The target was an IS30 family transposase from Gammaproteobacteria.

Target sequence: MKNRVSIDDRPDIVDDKSRSGDWEIDSVIGKGHSGALVTIVERVTKYTVSAQVNSKSAADVTKATINLLNPFKDIVHTITADNGKEFSYHEKISQALSAEVYFAHPYSSWERGVK

Starting nanobody, numbered sequentially along the chain: QVQLQESGGGLVAAGGSLRLSCAASGNTSSILMVGWYRQAPGKERELVASIFINGRTNYADSVKGRFTISRDNAKNTVYLAMASLKPEDTAVYYCAAVSGSATTTTGNLEELYNYWGQGTQVTVSS

Modelled complex:
Amino acid sequence: MKNRVSIDDRPDIVDDKSRSGDWEIDSVIGKGHSGALVTIVERVTKYTVSAQVNSKSAADVTKATINLLNPFKDIVHTITADNGKEFSYHEKISQALSAEVYFAHPYSSWERGVK
Amino acid sequence: QVQLQESGGGLVAAGGSLRLSCAASGNTSSILMVGWYRQAPGKERELVASIFINGRTNYADSVKGRFTISRDNAKNTVYLAMASLKPEDTAVYYCAAVSGSATTTTGNLEELYNYWGQGTQVTVSS
Repeated sequence: MKNRVSIDDRPDIVDDKSRSGDWEIDSVIGKGHSGALVTIVERVTKYTVSAQVNSKSAADVTKATINLLNPFKDIVHTITADNGKEFSYHEKISQALSAEVYFAHPYSSWERGVK
Repeated sequence: QVQLQESGGGLVAAGGSLRLSCAASGNTSSILMVGWYRQAPGKERELVASIFINGRTNYADSVKGRFTISRDNAKNTVYLAMASLKPEDTAVYYCAAVSGSATTTTGNLEELYNYWGQGTQVTVSS
């Protein structure tokens, strides 16, 4: 994944939860053999927005992420995601939302602090 | 859950002013955004103004410069100050909040508002 930025470089204010606008993409979950759910959580309010996508492809996940957060782009500061290949187009997400995208360490979902 | 109650509607002459109030109760700390919508007879409901938890505001072009949205956190109340009112502003005005959770495939902003007040009538006479 090109130009990935680690959660280690995420500003401390995100961990403090002292402001709104820091979002976490929780997971892309498929049930059965088709489809997936993209779920995004605002870390302070726990506001949760979801969309069903046809696949876990980078294209489908990117489109869904932009569509879900575009209504809130005036208050999107950061987006934190895991290292799944479905986030390969993170630079497109960052450009569309004017937001910084950060990636959790492998196997360290607790680092995101939403769960 | 969140409950919203509008007040302050009424009859006013063109050029006049009104201030609408939206009192929120319940889990108000979870509110990400509050918006004012309006619906005139025979028309689709439209967003008038919104205020985010961080204080940023947005306005429909038709009301910019005449309407102001604001918030009093101590009272858990959002206001819509309406000045220079026109007959075209006649509508039922609804307060709505983005809180809790939503599911959408379209990204339509109105679909994200999951709590709605009952509405208050504003009538602007010519």

Every structure and effect described here came from computational prediction rather than measurement.

The first mutant changed glycine 100 to tyrosine and threonine 103 to glutamine in the binder's CDR3. Gly100 had hydrogen-bonded backbone to backbone with the target's Thr48, while Thr103 only grazed target Ser50. With these swaps, the binder was predicted to bind far less tightly. No reliable pose emerged. A ring may not fit where the backbones meet, though either swap could have been responsible.

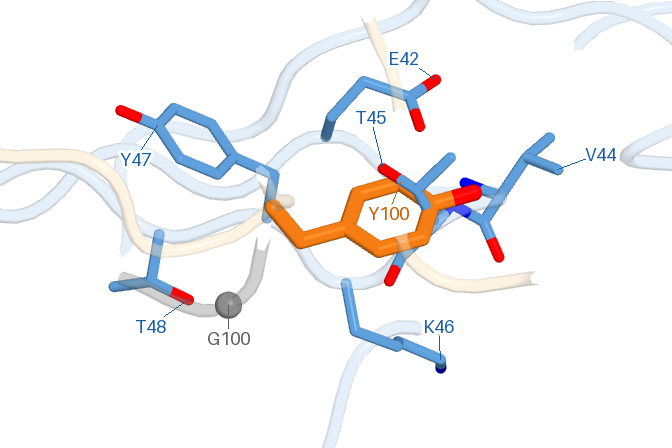
Glycine 100 to tyrosine, overlaid on the earlier pose near target Tyr47 and Thr48, with the old side chain gray, the new one orange and target residues blue. In every panel, a dashed line is a polar contact in that particular model; the text goes by what most predictions agree on, which may be fewer bonds.

Next came glycine 100 to arginine with serine 101 to leucine, both at positions that contacted target Thr48. This variant was expected to bind much less avidly than the working design, still the starting sequence. It could not be placed convincingly either, which again suggested, without isolating the cause, little room at position 100.

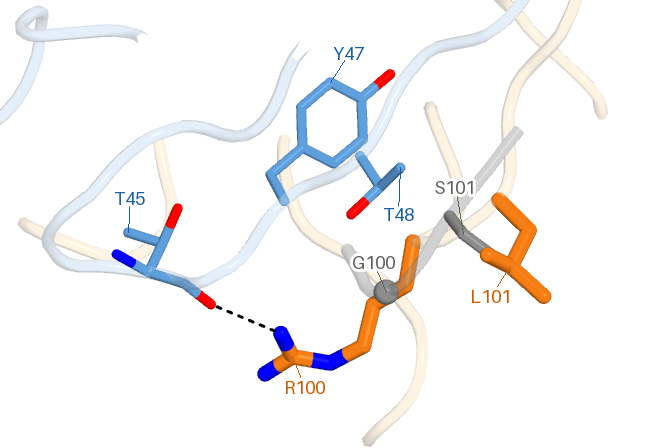
Glycine 100 to arginine and serine 101 to leucine, near target Tyr47 and Thr48.

Leucine 112 to tryptophan replaced a CDR3 side chain resting against the target's Pro71 and Phe72. The predicted affinity declined. The binder's position became uncertain, so perhaps the loop, as it then stood, could not accommodate the larger ring.

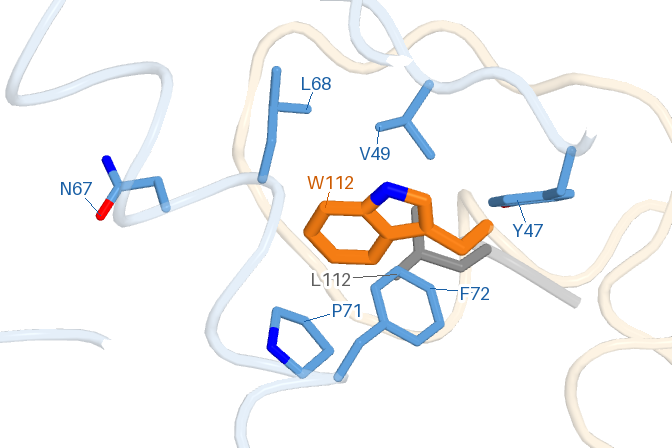
Leucine 112 to tryptophan, near target Leu68, Pro71 and Phe72.

Another mutant paired serine 101 to leucine with threonine 104 to tryptophan. Ser101 had leaned on target Thr48, and Thr104 shared a backbone hydrogen bond with target Ser50. The modelled binder appeared to hold less tightly. Both contacts survived, and Trp104 also reached the target's Asn67, Leu68 and Pro71, so the contacts did not explain the loss.

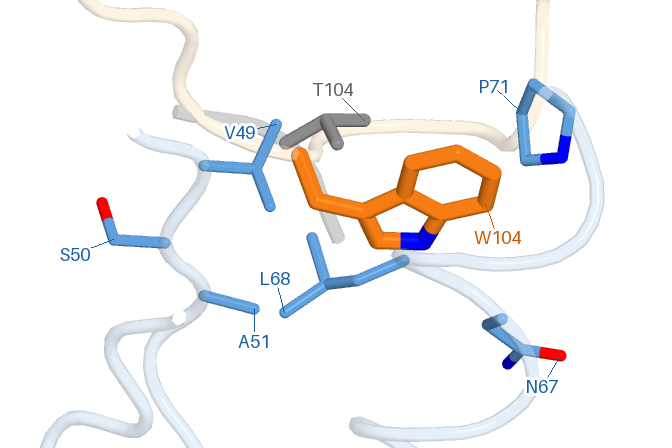
Threonine 104 to tryptophan, near target Ser50, Asn67, Leu68 and Pro71.

In CDR1, serine 30 to leucine enlarged a residue that just brushed target Thr45. This variant was predicted to bind about as well as the working design. Leu30 settled against Thr45, and binder Leu112 gained a backbone hydrogen bond to target Tyr47, but these apparently added little, and the swap was not kept.

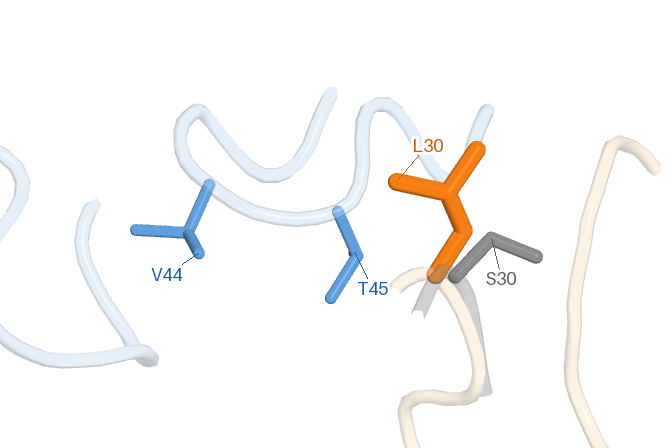
Serine 30 to leucine, beside target Val44 and Thr45.

Leucine 32 to lysine was combined with phenylalanine 52 to isoleucine in CDR2. Leu32 had nestled among the target's Trp23, Glu42, Tyr47, Phe72 and Ile75, and Phe52 lay against the last two. The computed affinity fell steeply, and no trustworthy pose remained. Burying a charge in this mostly hydrophobic patch was a plausible cause, although lysine was not tested alone.

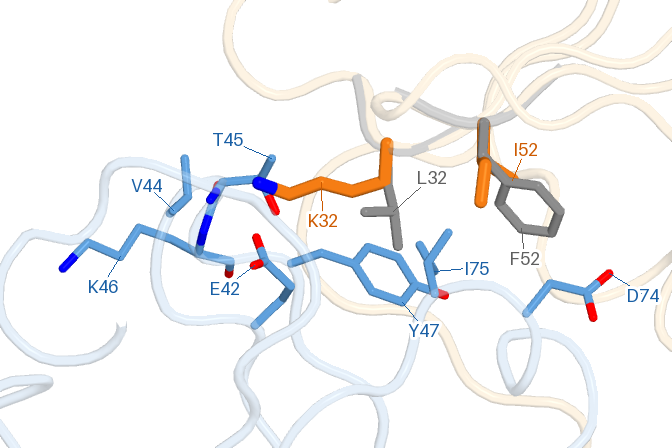
Leucine 32 to lysine and phenylalanine 52 to isoleucine, overlaid on the earlier pose near target Glu42, Tyr47 and Ile75.

Back in CDR3, valine 98 to asparagine went in with glycine 100 to leucine. Val98 had touched the target's Tyr47 and Phe72, and Gly100 bonded to its Thr48. With this pair, predicted binding was far weaker, with no dependable pose. Every mutant with a side chain at 100 had now fared badly, consistent with crowding, though each carried a second swap.

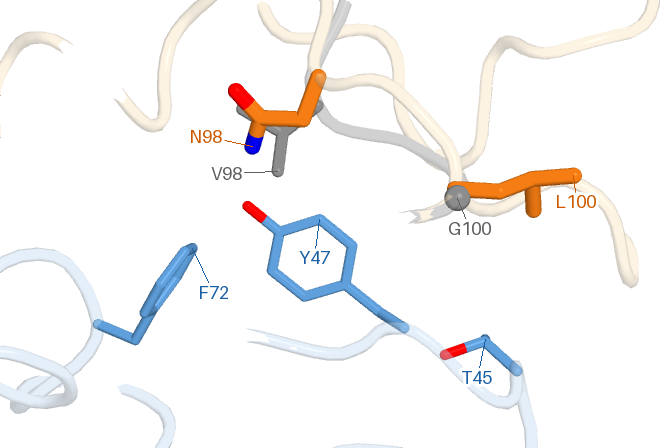
Valine 98 to asparagine and glycine 100 to leucine, near target Tyr47 and Phe72.

Valine 98 to glycine, on its own, removed the side chain lying against target Tyr47 and Phe72. This variant was expected to bind more avidly and became the working design. Gly98 scarcely reached Tyr47, and binder Ser101 left target Thr48, but binder Ala102 now packed against Tyr47 and Leu112 made a backbone hydrogen bond to it. The extra room or flexibility probably let CDR3 settle more favorably.

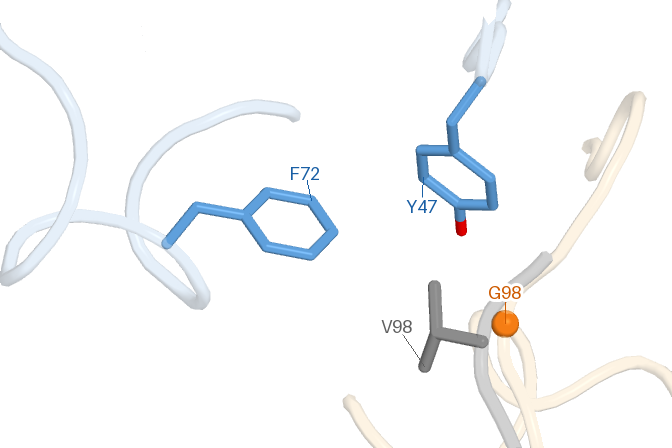
Valine 98 to glycine, beside target Tyr47 and Phe72.

Leucine 112 to tryptophan was then tried on the Gly98 background, where Leu112 bonded to target Tyr47 and touched Pro71 and Phe72. The predicted affinity improved, and the swap was carried forward. Trp112 kept those contacts, extended to the target's Val49 and Leu68, and hydrogen-bonded to the Leu68 backbone. Tryptophan offers both a broad hydrophobic face and a ring NH donor. Since the same swap had hurt alongside Val98, Gly98 seemed to have let the loop accommodate it.

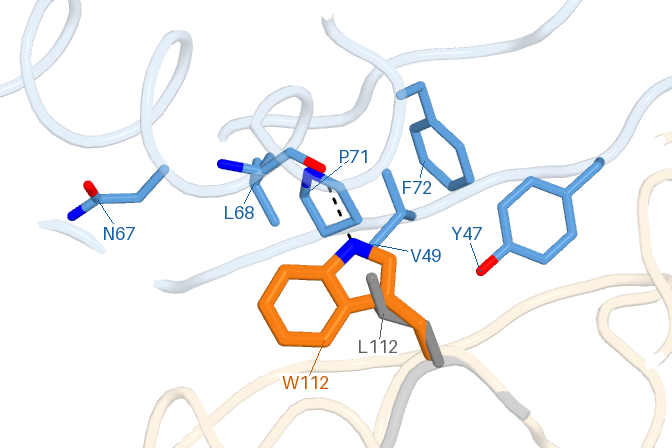
Leucine 112 to tryptophan, among target Tyr47, Val49, Leu68, Pro71 and Phe72.

The following mutant changed isoleucine 53 to threonine and tryptophan 112 to methionine. Ile53 had only skimmed the target's Ser20 and Thr45, while Trp112 held the contacts just described. The modelled binder appeared to bind less tightly. Thr53 gained a hydrogen bond to Ser20, and Met112 preserved the packing but lost the bond to the Leu68 backbone. That loss may have mattered, though the swaps were not separated.

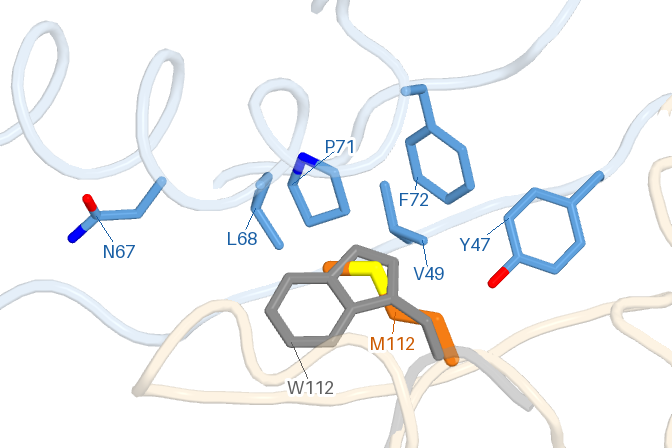
Tryptophan 112 to methionine, near target Leu68, Pro71 and Phe72.

Alanine 102 to valine came together with threonine 104 to valine. Ala102 had touched target Tyr47 and paired its backbone with Thr48 and Ser50, while Thr104 bonded to Ser50 and touched Leu68. This variant was predicted to bind more avidly and became the working design. Those contacts persisted, and Val102 picked up target Val49 as Trp112 gave it up. Valine favors extended strands and suits nonpolar neighbors, which may explain the gain, but neither swap could be credited alone.

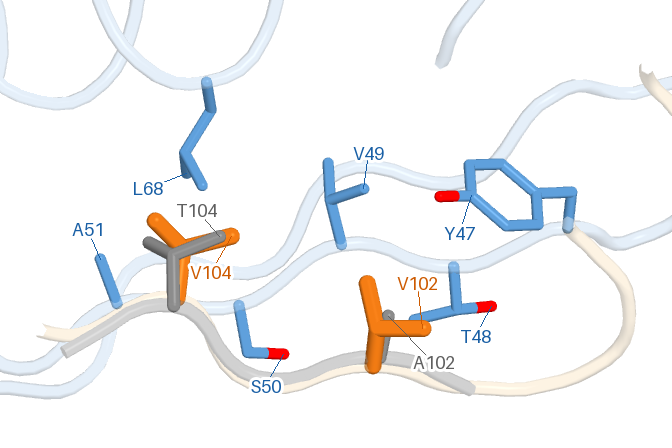
Alanine 102 to valine and threonine 104 to valine, along target Tyr47 to Ala51 and near Leu68.

Leucine 32 to isoleucine altered the residue now sitting against the target's Trp23, Glu42, Tyr47 and Phe72. The computed affinity held steady. Ile32 reached the same residues, suggesting that the patch tolerated different branching, and leucine stayed.

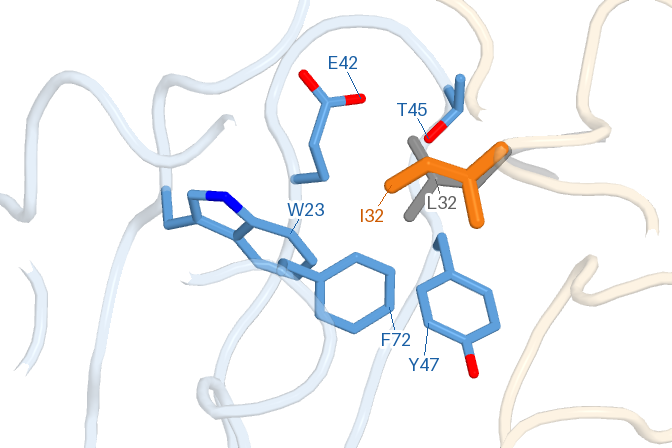
Leucine 32 to isoleucine, among target Trp23, Glu42, Tyr47 and Phe72.

Valine 102 to arginine put a long, charged side chain where valine had packed against target Tyr47 and Val49. With arginine, predicted binding was weaker. The backbone bonds to the target's Thr48 and Ser50 remained, but the packing vanished, so this spot probably preferred a compact nonpolar group.

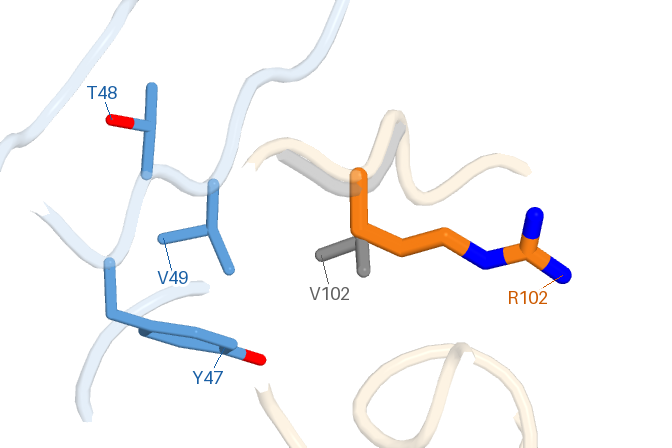
Valine 102 to arginine, beside target Tyr47, Thr48 and Val49.

Phenylalanine 52 to valine shrank a side chain that touched target Phe72 and Ile75. This variant was expected to bind about as well as the working design and was not adopted. Val52 retained only Ile75, while binder Ile53 moved against target Ser20 and binder Arg56 stopped packing against target Asp74. The aromatic ring seemed dispensable.

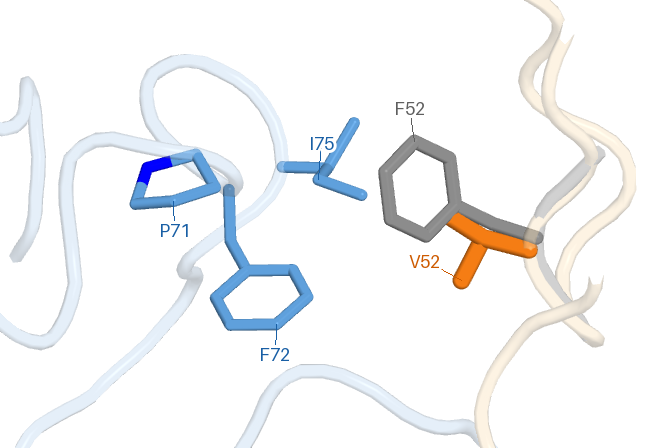
Phenylalanine 52 to valine, near target Phe72 and Ile75.

Leucine 109 to serine replaced a CDR3 residue resting on target Pro71. The predicted affinity was essentially unchanged. Ser109 made no lasting contact with the target, implying that the leucine contributed little, though it was left in place.

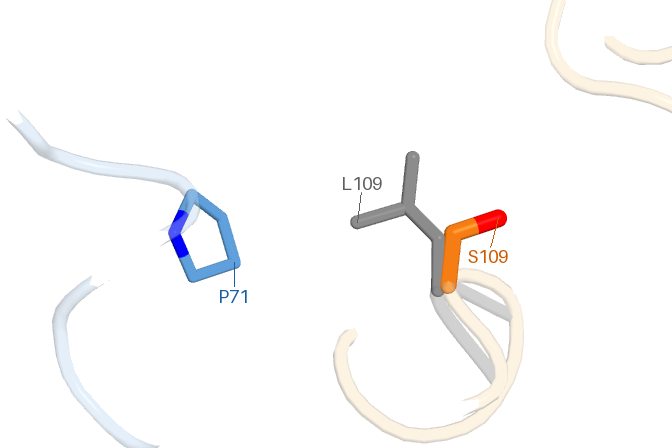
Leucine 109 to serine, beside target Pro71.

Leucine 32 to methionine put a more flexible chain against the target's Trp23, Glu42, Tyr47 and Phe72. The modelled binder appeared to bind just as tightly. Met32 kept the same partners, so hydrophobic character probably mattered more than exact shape, and the working design stood.

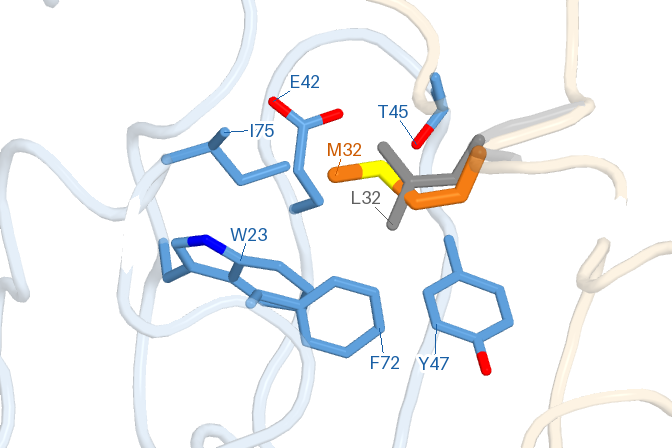
Leucine 32 to methionine, among target Trp23, Glu42, Tyr47 and Phe72.

The best design overall carried valine 98 to glycine, alanine 102 to valine, threonine 104 to valine and leucine 112 to tryptophan. It was predicted to bind far better than the starting nanobody, with a confidently modelled interface.

Final sequence: QVQLQESGGGLVAAGGSLRLSCAASGNTSSILMVGWYRQAPGKERELVASIFINGRTNYADSVKGRFTISRDNAKNTVYLAMASLKPEDTAVYYCAAGSGSVTVTTGNLEEWYNYWGQGTQVTVSS

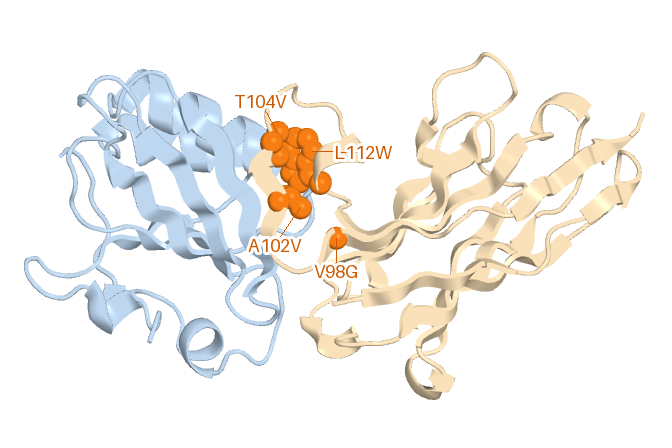
The final complex, with the target pale blue, the binder pale orange and side chains that differ from the start as orange spheres.

Taken together, the predictions favored a CDR3 that paired its backbone with the target strand at Thr48 and Ser50, using glycine at binder position 100 and compact nonpolar valines at 102 and 104. They favored tryptophan at 112 against the target's Leu68, Pro71 and Phe72, but only with glycine at 98. Position 32 suited a medium hydrophobic side chain against target Trp23, Tyr47 and Phe72, with leucine, isoleucine and methionine about equal. Binder Met33 also touched Phe72, and Arg56 formed a salt bridge with target Asp74, though neither was varied. Positions 30, 52 and 109 tolerated the single swaps tried.

The predictions argued against arginine at 102 and, less certainly because these came in paired swaps, against bulk at 100, lysine at 32, methionine at 112, and leucine at 101 combined with tryptophan at 104.